Target, a tail assembly chaperone from Proteiniclasticum (possibly one domain of it): MAKVYDIVNRLKNEKPIIKLTEDRSFQVYTSKNSAILIKGIAEDKDIDEFKRIDMIIEAGLGKEALDLVNELELTIPELTIIVNAIMAAISDIELEEMEKLADEEVKKQRKK

Starting nanobody: EVQLVESGGGLVQAGGSLRLSCVASGITLSNYLMAWYRQPPGNERDWVATIYKGDTAYADSVKGRFTVSRDNAKNTLYLQMNSLEPEDTATYYCWDPYDDIWGQGTLVTVSS

In silico complex, binder last:
């Protein structure tokens, strides 16, 4: 008899939400193909960092979210928070954990 | 109704070149992030390249050989593939992530 793994209740198909302001929230595109896209953009080190950030925000949250981010005139640390939140959402981990992973990677690169 | 139609695939010798086209209808491409994916025989779809306005990103395996571009007057996305290798053999798809619309794909076969 074949073993059945019943995972129906674990396949929620719910999109995570990132709240950018008190009044503005956006769903994250977290499908497999969206995650592949976002991770591929994040790994392309040959493009300018700000262009990479724009593409990640657009791919993860959509055009309206990127337009809002650009209107807010955020600092580089604030833009990094948004990128880490998108990466956390597609990886299904907490933002604090993603920030720790990002910090550890920066420390490794500096020690080289 | 949004439709994407790829064309330009075919059989080519290793070291050769092809240009793929993706004609869009029902959507104006000029301000949307668009992507090229490929699916080698018997394998999963994988990311090739992305274009957002004038900015591009590429998978490491195609950098320096492939160029994505857009002709807004023709509402067409292009993938110029140079120095083709047998491992580039795949069905190539263009993708509109925001509407989650794929083209039908165009087959590229690179013979050694």
């Amino acid at each position: 008899m074949a073993k059945v793994y019943d995972i129906v209740n674990r396949l929620k198909n719910e999109k995570p939400i990132i709240k950018l302001t008190e009044d503005r929230s956006f769903q994250v595109y977290t499908s497999k193909n969206s995650a592949i896209l976002i991770k591929g953009i994040a790994e392309d080190k040959d493009i300018d960092e700000f262009k990479r950030i724009d593409m990640i925000i657009e791919a993860g949250l959509g055009k309206e979210a990127l337009d809002l981010v650009n209107e807010l005139e955020l600092t580089i640390p604030e833009l990094t928070i948004i990128v880490n939140a998108i990466m956390a959402a597609i990886s299904d981990i907490e933002l604090e954990e993603m920030e720790k992973l990002a910090d550890e990677e920066v420390k490794k690169q500096r020690k080289k | 109704e949004v439709q994407l139609v790829e064309s330009g695939g075919g059989l080519v010798q290793a070291g050769g070149s092809l240009r793929l086209s993706c004609v869009a209808s029902g959507i104006t491409l000029s301000n949307y992030l668009m992507a090229w994916y490929r699916q080698p025989p018997g394998n999963e779809r994988d990311w090739v390249a992305t274009i957002y306005k004038g900015d591009t990103a590429y998978a490491d395996s195609v950098k320096g050989r492939f160029t994505v571009s857009r002709d807004n007057a023709k509402n067409t996305l292009y993938l110029q593939m140079n120095s083709l290798e047998p491992e580039d053999t795949a069905t190539y798809y263009c993708w509109d992530p925001y509407d989650d619309i794929w083209g039908q794909g165009t087959l590229v076969t690179v013979s050694s």

The site is mostly helical, and both chains are numbered sequentially, without an antibody scheme. The nanobody's framework residues Tyr37 and Trp47, with Trp95 of CDR3, cover the target around Asn33 and Leu37. CDR1 and CDR2 lie against target Met55, Glu58 and Ala59, while salt bridges reach target Lys32, Asp44, Asp46 and Lys51. All structures and binding changes here are computed, and none has been measured at the bench.

The first candidate, p.Ala35Val + p.Thr56Tyr, is expected to be a weaker binder than the starting design. Ala35 in CDR1 only grazes target Leu37, and Thr56 in CDR2 skims target Ile47 and Met55. With both enlarged, the nanobody has no reliable placement. Crowding is plausible, but either replacement could be responsible.

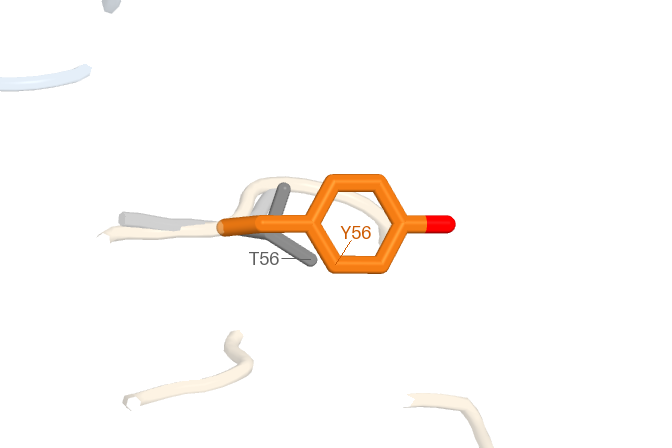
The p.Thr56Tyr replacement, with the old side chain in gray and the new in orange; target residues, blue in these close-ups, are too distant to appear here. Each close-up shows one of several predicted models, with close polar atoms joined by dashes; the text counts only contacts that most of the models share.

With p.Leu33Ile + p.Thr56Gly, the nanobody is a poorer predicted binder. In CDR1, Leu33 rests on target Glu58 and Ala59; isoleucine trades Ala59 for Met55 and adds a backbone hydrogen bond to Glu58. Gly56 remains at the fringe. The contacts do not explain the decline, though glycine may loosen CDR2.

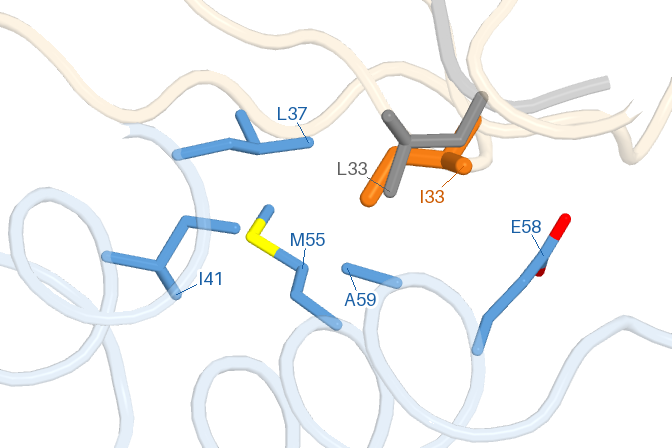
The p.Leu33Ile replacement beside target Leu37, Ile41, Met55, Glu58 and Ala59.

The candidate p.Trp95Gln is expected to be a much weaker binder. The indole of Trp95 spreads over target Asn33, Ser34 and Leu37, and with glutamine the complex becomes uncertain. Losing that broad surface may contribute.

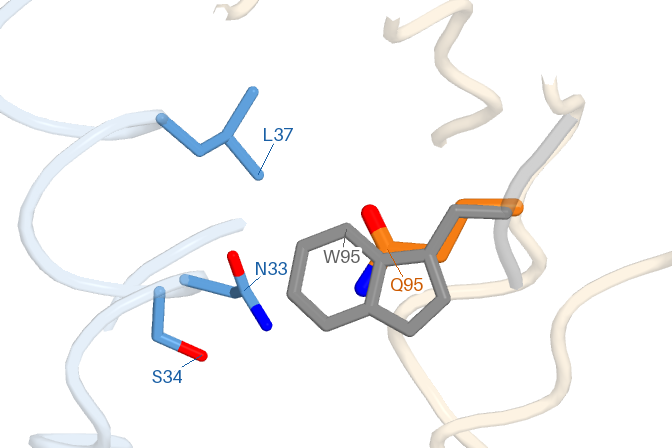
The p.Trp95Gln variant laid onto the earlier pose, with target Asn33, Ser34 and Leu37.

Combining p.Tyr58Lys + p.Trp95Asn leaves predicted binding about unchanged, and the starting design is retained. Lys58 in CDR2 keeps the hydrogen bond to target Asp44, which needs only its backbone. Asn95 makes no lasting contact. Elsewhere, binder Tyr98 gains target Gln27 and Gly60, Tyr37 swaps its hydrogen bond to target Leu37 for packing, and Thr50 leaves Leu37. So the tryptophan is not indispensable, perhaps because other contacts can compensate.

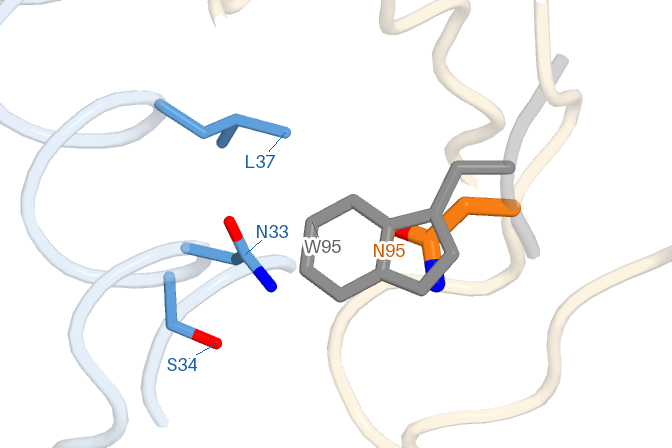
The p.Trp95Asn replacement opposite target Asn33, Ser34 and Leu37.

Next, p.Asn31Phe gives a poorer predicted binder. This CDR1 position only brushes target Glu58 and Lys63, before and after. The contacts offer no clear reason, although a hydrophobic ring has little to gain beside charged side chains.

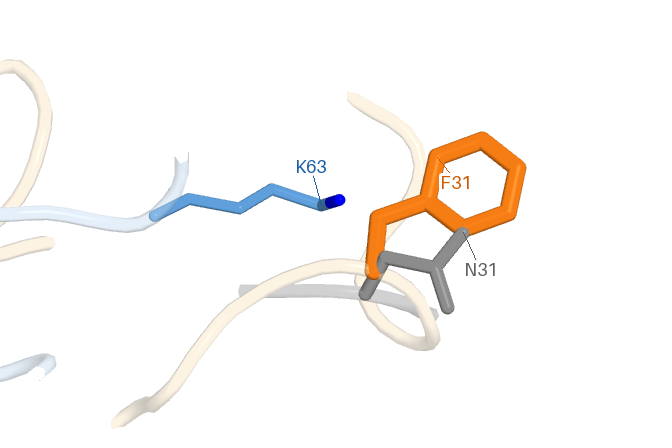
The p.Asn31Phe replacement near target Lys63.

The pair p.Lys53Arg + p.Thr56Val is expected to make a stronger binder, and it becomes the best design so far. Lys53 has no persistent partner, and Arg53 approaches target Lys63, a like charge. Val56 remains marginal, near target Asp44 and Ile47. The gain may be indirect: their CDR2 neighbors Thr50 and Ala57 now meet hydrophobic target Ile41, although binder Pro97 eases off Leu37. Neither replacement can be credited alone.

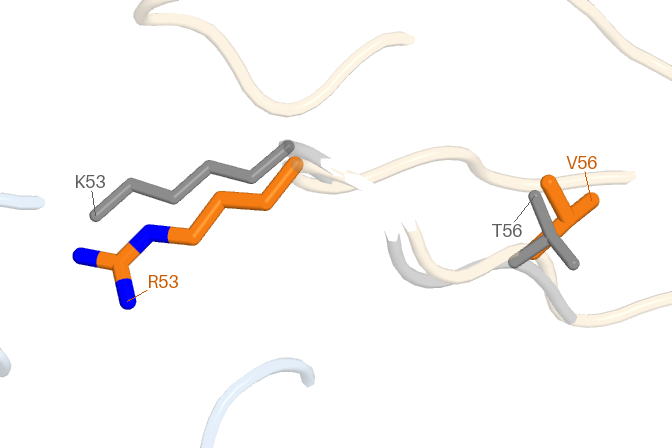
The p.Thr56Val and p.Lys53Arg replacements, with no target residue near enough to draw.

On that background, p.Ala57Asn + p.Tyr98Ile is a far poorer predicted binder. Ala57 sits against target Ile41 and Asp44, whereas Tyr98 in CDR3 now hardly reaches target Tyr29. The variant finds no dependable pose. Asparagine may be too large or polar beside Ile41, but the effects are not separated.

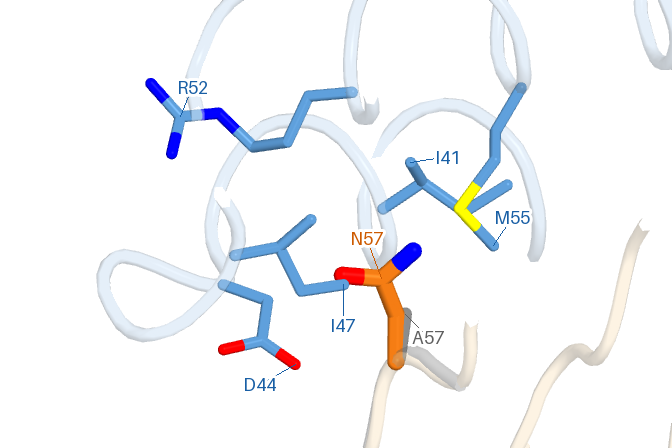
The p.Ala57Asn variant overlaid on the earlier pose, among target Ile41, Asp44, Ile47, Arg52 and Met55.

A weaker binder is expected from p.Asp55Gln. Asp55 in CDR2 lies against target Lys51 and forms a salt bridge with it. Neutral glutamine keeps the packing but loses the charge pair. That probably explains the decline, which comes despite new packing and hydrogen bonding between binder Tyr98 and target Glu58.

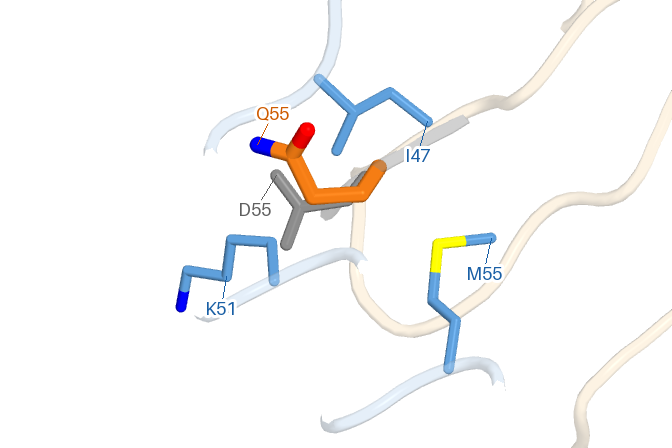
The p.Asp55Gln replacement with target Ile47, Lys51 and Met55.

The replacement p.Thr50Ile yields a much poorer predicted binder. Thr50 nestles among target Leu37, Ile41 and Met55, which might seem to invite isoleucine, yet no convincing complex emerges. The fit may depend on threonine's size or its hydroxyl.

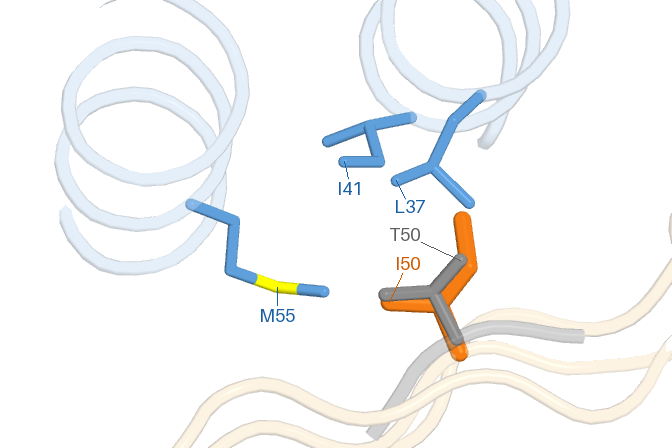
The p.Thr50Ile replacement facing target Leu37, Ile41 and Met55.

With p.Leu33Lys, the design is expected to be a far weaker binder. Leucine's contacts with target Glu58 and Ala59 give way to an unresolved pose. Lysine could in principle pair with the glutamate, but a long, charged side chain apparently suits this partly hydrophobic spot badly.

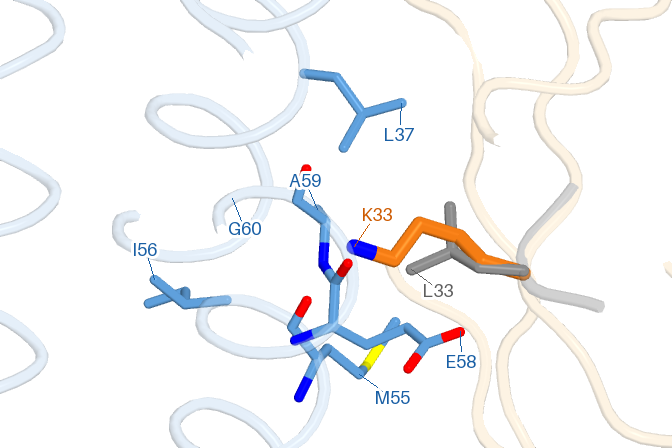
The p.Leu33Lys variant placed on the earlier pose, with target Leu37, Met55, Ile56, Glu58, Ala59 and Gly60.

The candidate p.Asp55Tyr is a much poorer predicted binder. Tyrosine cannot reproduce the salt bridge to target Lys51, and the docking becomes unreliable. Since glutamine costs less, the ring's bulk may compound the loss of charge.

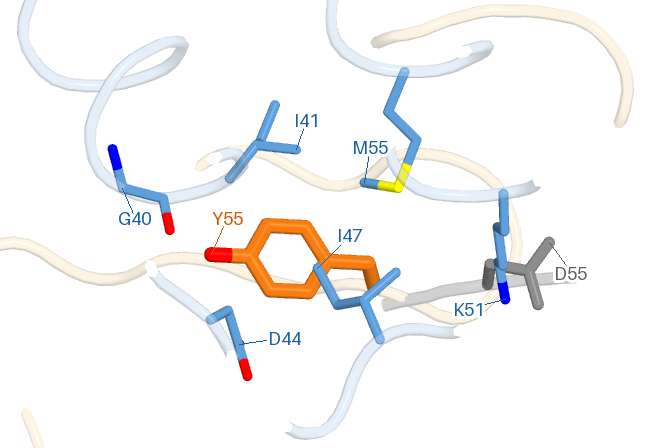
The p.Asp55Tyr replacement amid target Gly40, Ile41, Asp44, Ile47, Lys51 and Met55.

For p.Leu33Tyr + p.Ala35Val, the expectation is a far weaker binder. Both enlarge CDR1 side chains, one against target Glu58 and Ala59, the other just reaching Leu37, and no trustworthy pose results. Both candidates containing Val35 lose ground, but it is never tested alone.

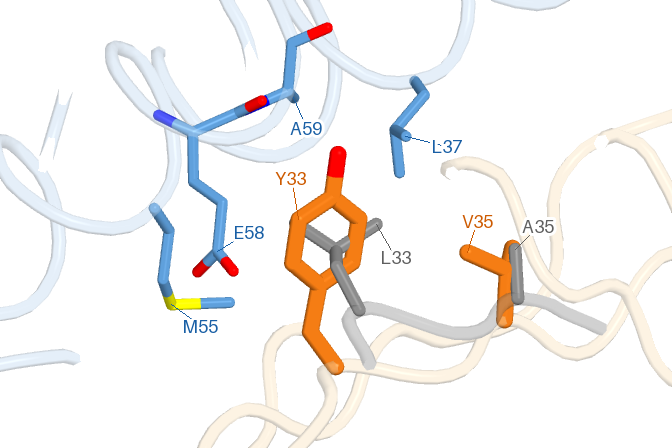
The p.Leu33Tyr and p.Ala35Val replacements with target Leu37, Met55, Glu58 and Ala59.

Together, p.Asp55Tyr + p.Ala57Phe + p.Tyr58Asn make a far poorer predicted binder. The original residues engage target Lys51, Ile41 and Asp44, while the variant cannot be placed with confidence. Tyr55 is already damaging alone, so this says little about the other replacements beyond their failure to rescue it.

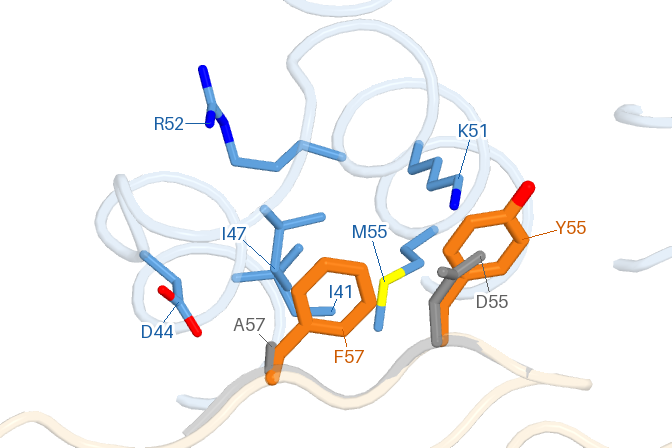
The p.Ala57Phe and p.Asp55Tyr replacements superposed on the earlier pose, with target Ile41, Asp44, Ile47, Lys51, Arg52 and Met55.

By itself, p.Ala57Ile is expected to give a much weaker binder, and its position on the target is uncertain. Alanine's methyl group fits against target Ile41 and Asp44. Every larger residue tried here, polar, aromatic or aliphatic, accompanies a steep decline, suggesting a shortage of room.

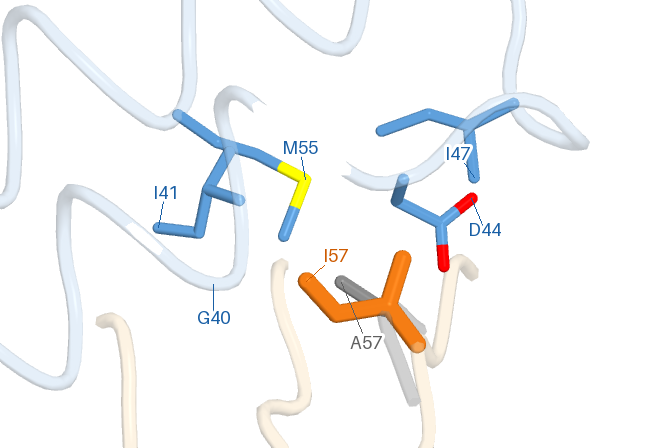
The p.Ala57Ile replacement next to target Gly40, Ile41, Asp44, Ile47 and Met55.

The combination p.Tyr52Ile + p.Pro97Leu + p.Tyr98Arg is a better predicted binder and takes over as the best design so far. In CDR2, Ile52 keeps tyrosine's contacts with target Met55 and Glu58 but gives up Leu66. In CDR3, where proline scarcely reaches target Leu37, Leu97 settles against Tyr29 and Ser34. Arg98 exchanges a glancing contact with Tyr29 for a salt bridge to target Glu64, and binder Arg53 now pairs with Glu58. These gains seem to outweigh packing lost by binder Leu33 (on Glu58) and Thr50 (on Ile41 and Met55), though no replacement is isolated.

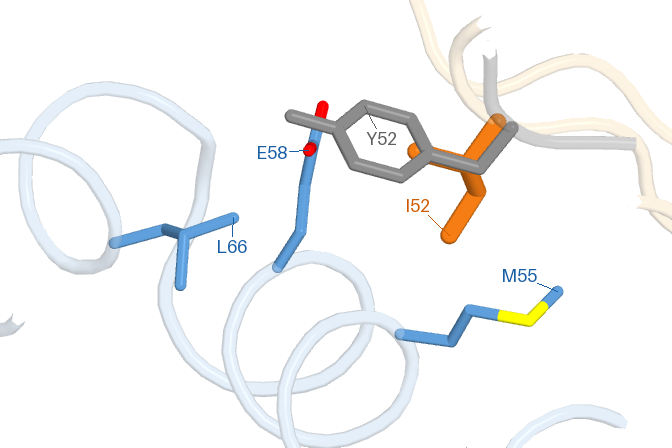
The p.Tyr52Ile replacement alongside target Met55, Glu58 and Leu66.

Added to this, p.Leu33Val is expected to give a stronger binder, and it too is carried forward. Leucine by now rests on target Ala59; valine contacts Glu58 instead. Binder Arg53 gains packing against Glu58, and Leu97 reaches target Leu37. The shorter side chain may let the surfaces settle together, consistent with the losses seen with longer residues here, albeit on earlier backgrounds.

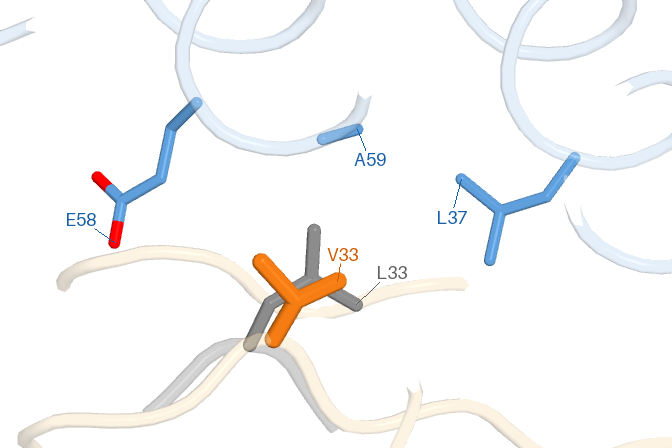
The p.Leu33Val replacement with target Leu37, Glu58 and Ala59.

The candidate p.Thr50Ser + p.Val56Leu is a far poorer predicted binder. Ser50 still meets target Leu37, and Leu56 stays peripheral, near Ile47 and Met55. However, binder Ala57 loses target Ile41, Tyr58 loses its backbone hydrogen bond to Asp44, and Leu97 moves from Leu37 to Ala59. This suggests that CDR2 is displaced, by either replacement or both.

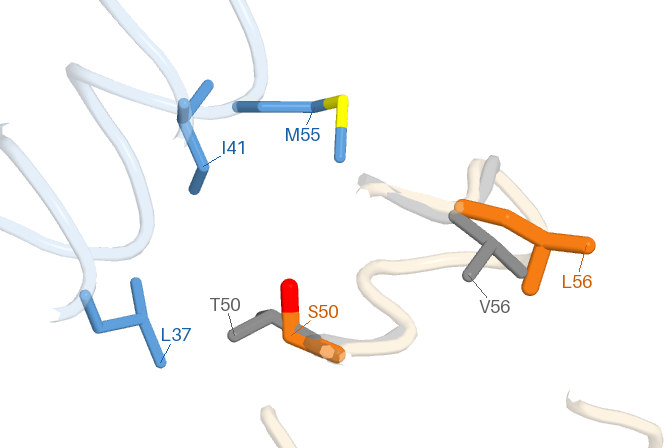
The p.Thr50Ser and p.Val56Leu replacements near target Leu37, Ile41 and Met55.

The best design overall carries p.Leu33Val + p.Tyr52Ile + p.Lys53Arg + p.Thr56Val + p.Pro97Leu + p.Tyr98Arg. It is a far better predicted binder than the start, with a confidently modelled interface.

Its sequence: EVQLVESGGGLVQAGGSLRLSCVASGITLSNYVMAWYRQPPGNERDWVATIIRGDVAYADSVKGRFTVSRDNAKNTLYLQMNSLEPEDTATYYCWDLRDDIWGQGTLVTVSS

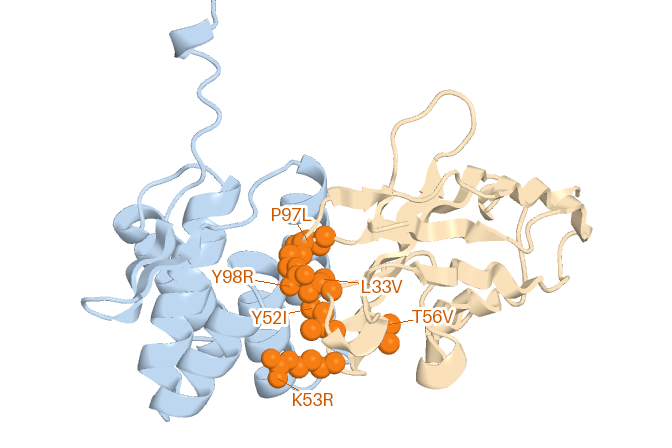
The final complex, with the target in pale blue, the binder in pale orange and the side chains changed from the start as orange spheres.

The predictions favor close hydrophobic cover of target Leu37, Ile41 and Met55, bordered by complementary charges. On the binder, Trp47, Thr50, Trp95 and Leu97 cover Leu37, Ala57 meets Ile41, and Ile52 meets Met55. Tyr37 and the backbone of Tyr58 add hydrogen bonds to target Asn33 and Asp44. Position 33 does best with a compact hydrophobe, 57 with alanine and 50 with threonine, while Trp95 is the safer choice without being essential.

Around the edge, the predictions favor an acid at binder position 55 for target Lys51. Binder Arg53 pairs with target Glu58 and Asp67, despite nearby target Lys63. Framework Glu44 pairs with target Lys32, and framework Lys63 with target Asp44 and Asp46, though neither is varied. Arg98 belongs to a favorable combination, but its salt bridge is not a steady feature of the final model. The things to avoid are extra bulk at binder positions 33, 50 and 57, a positive charge at 33, and removing the negative charge at 55.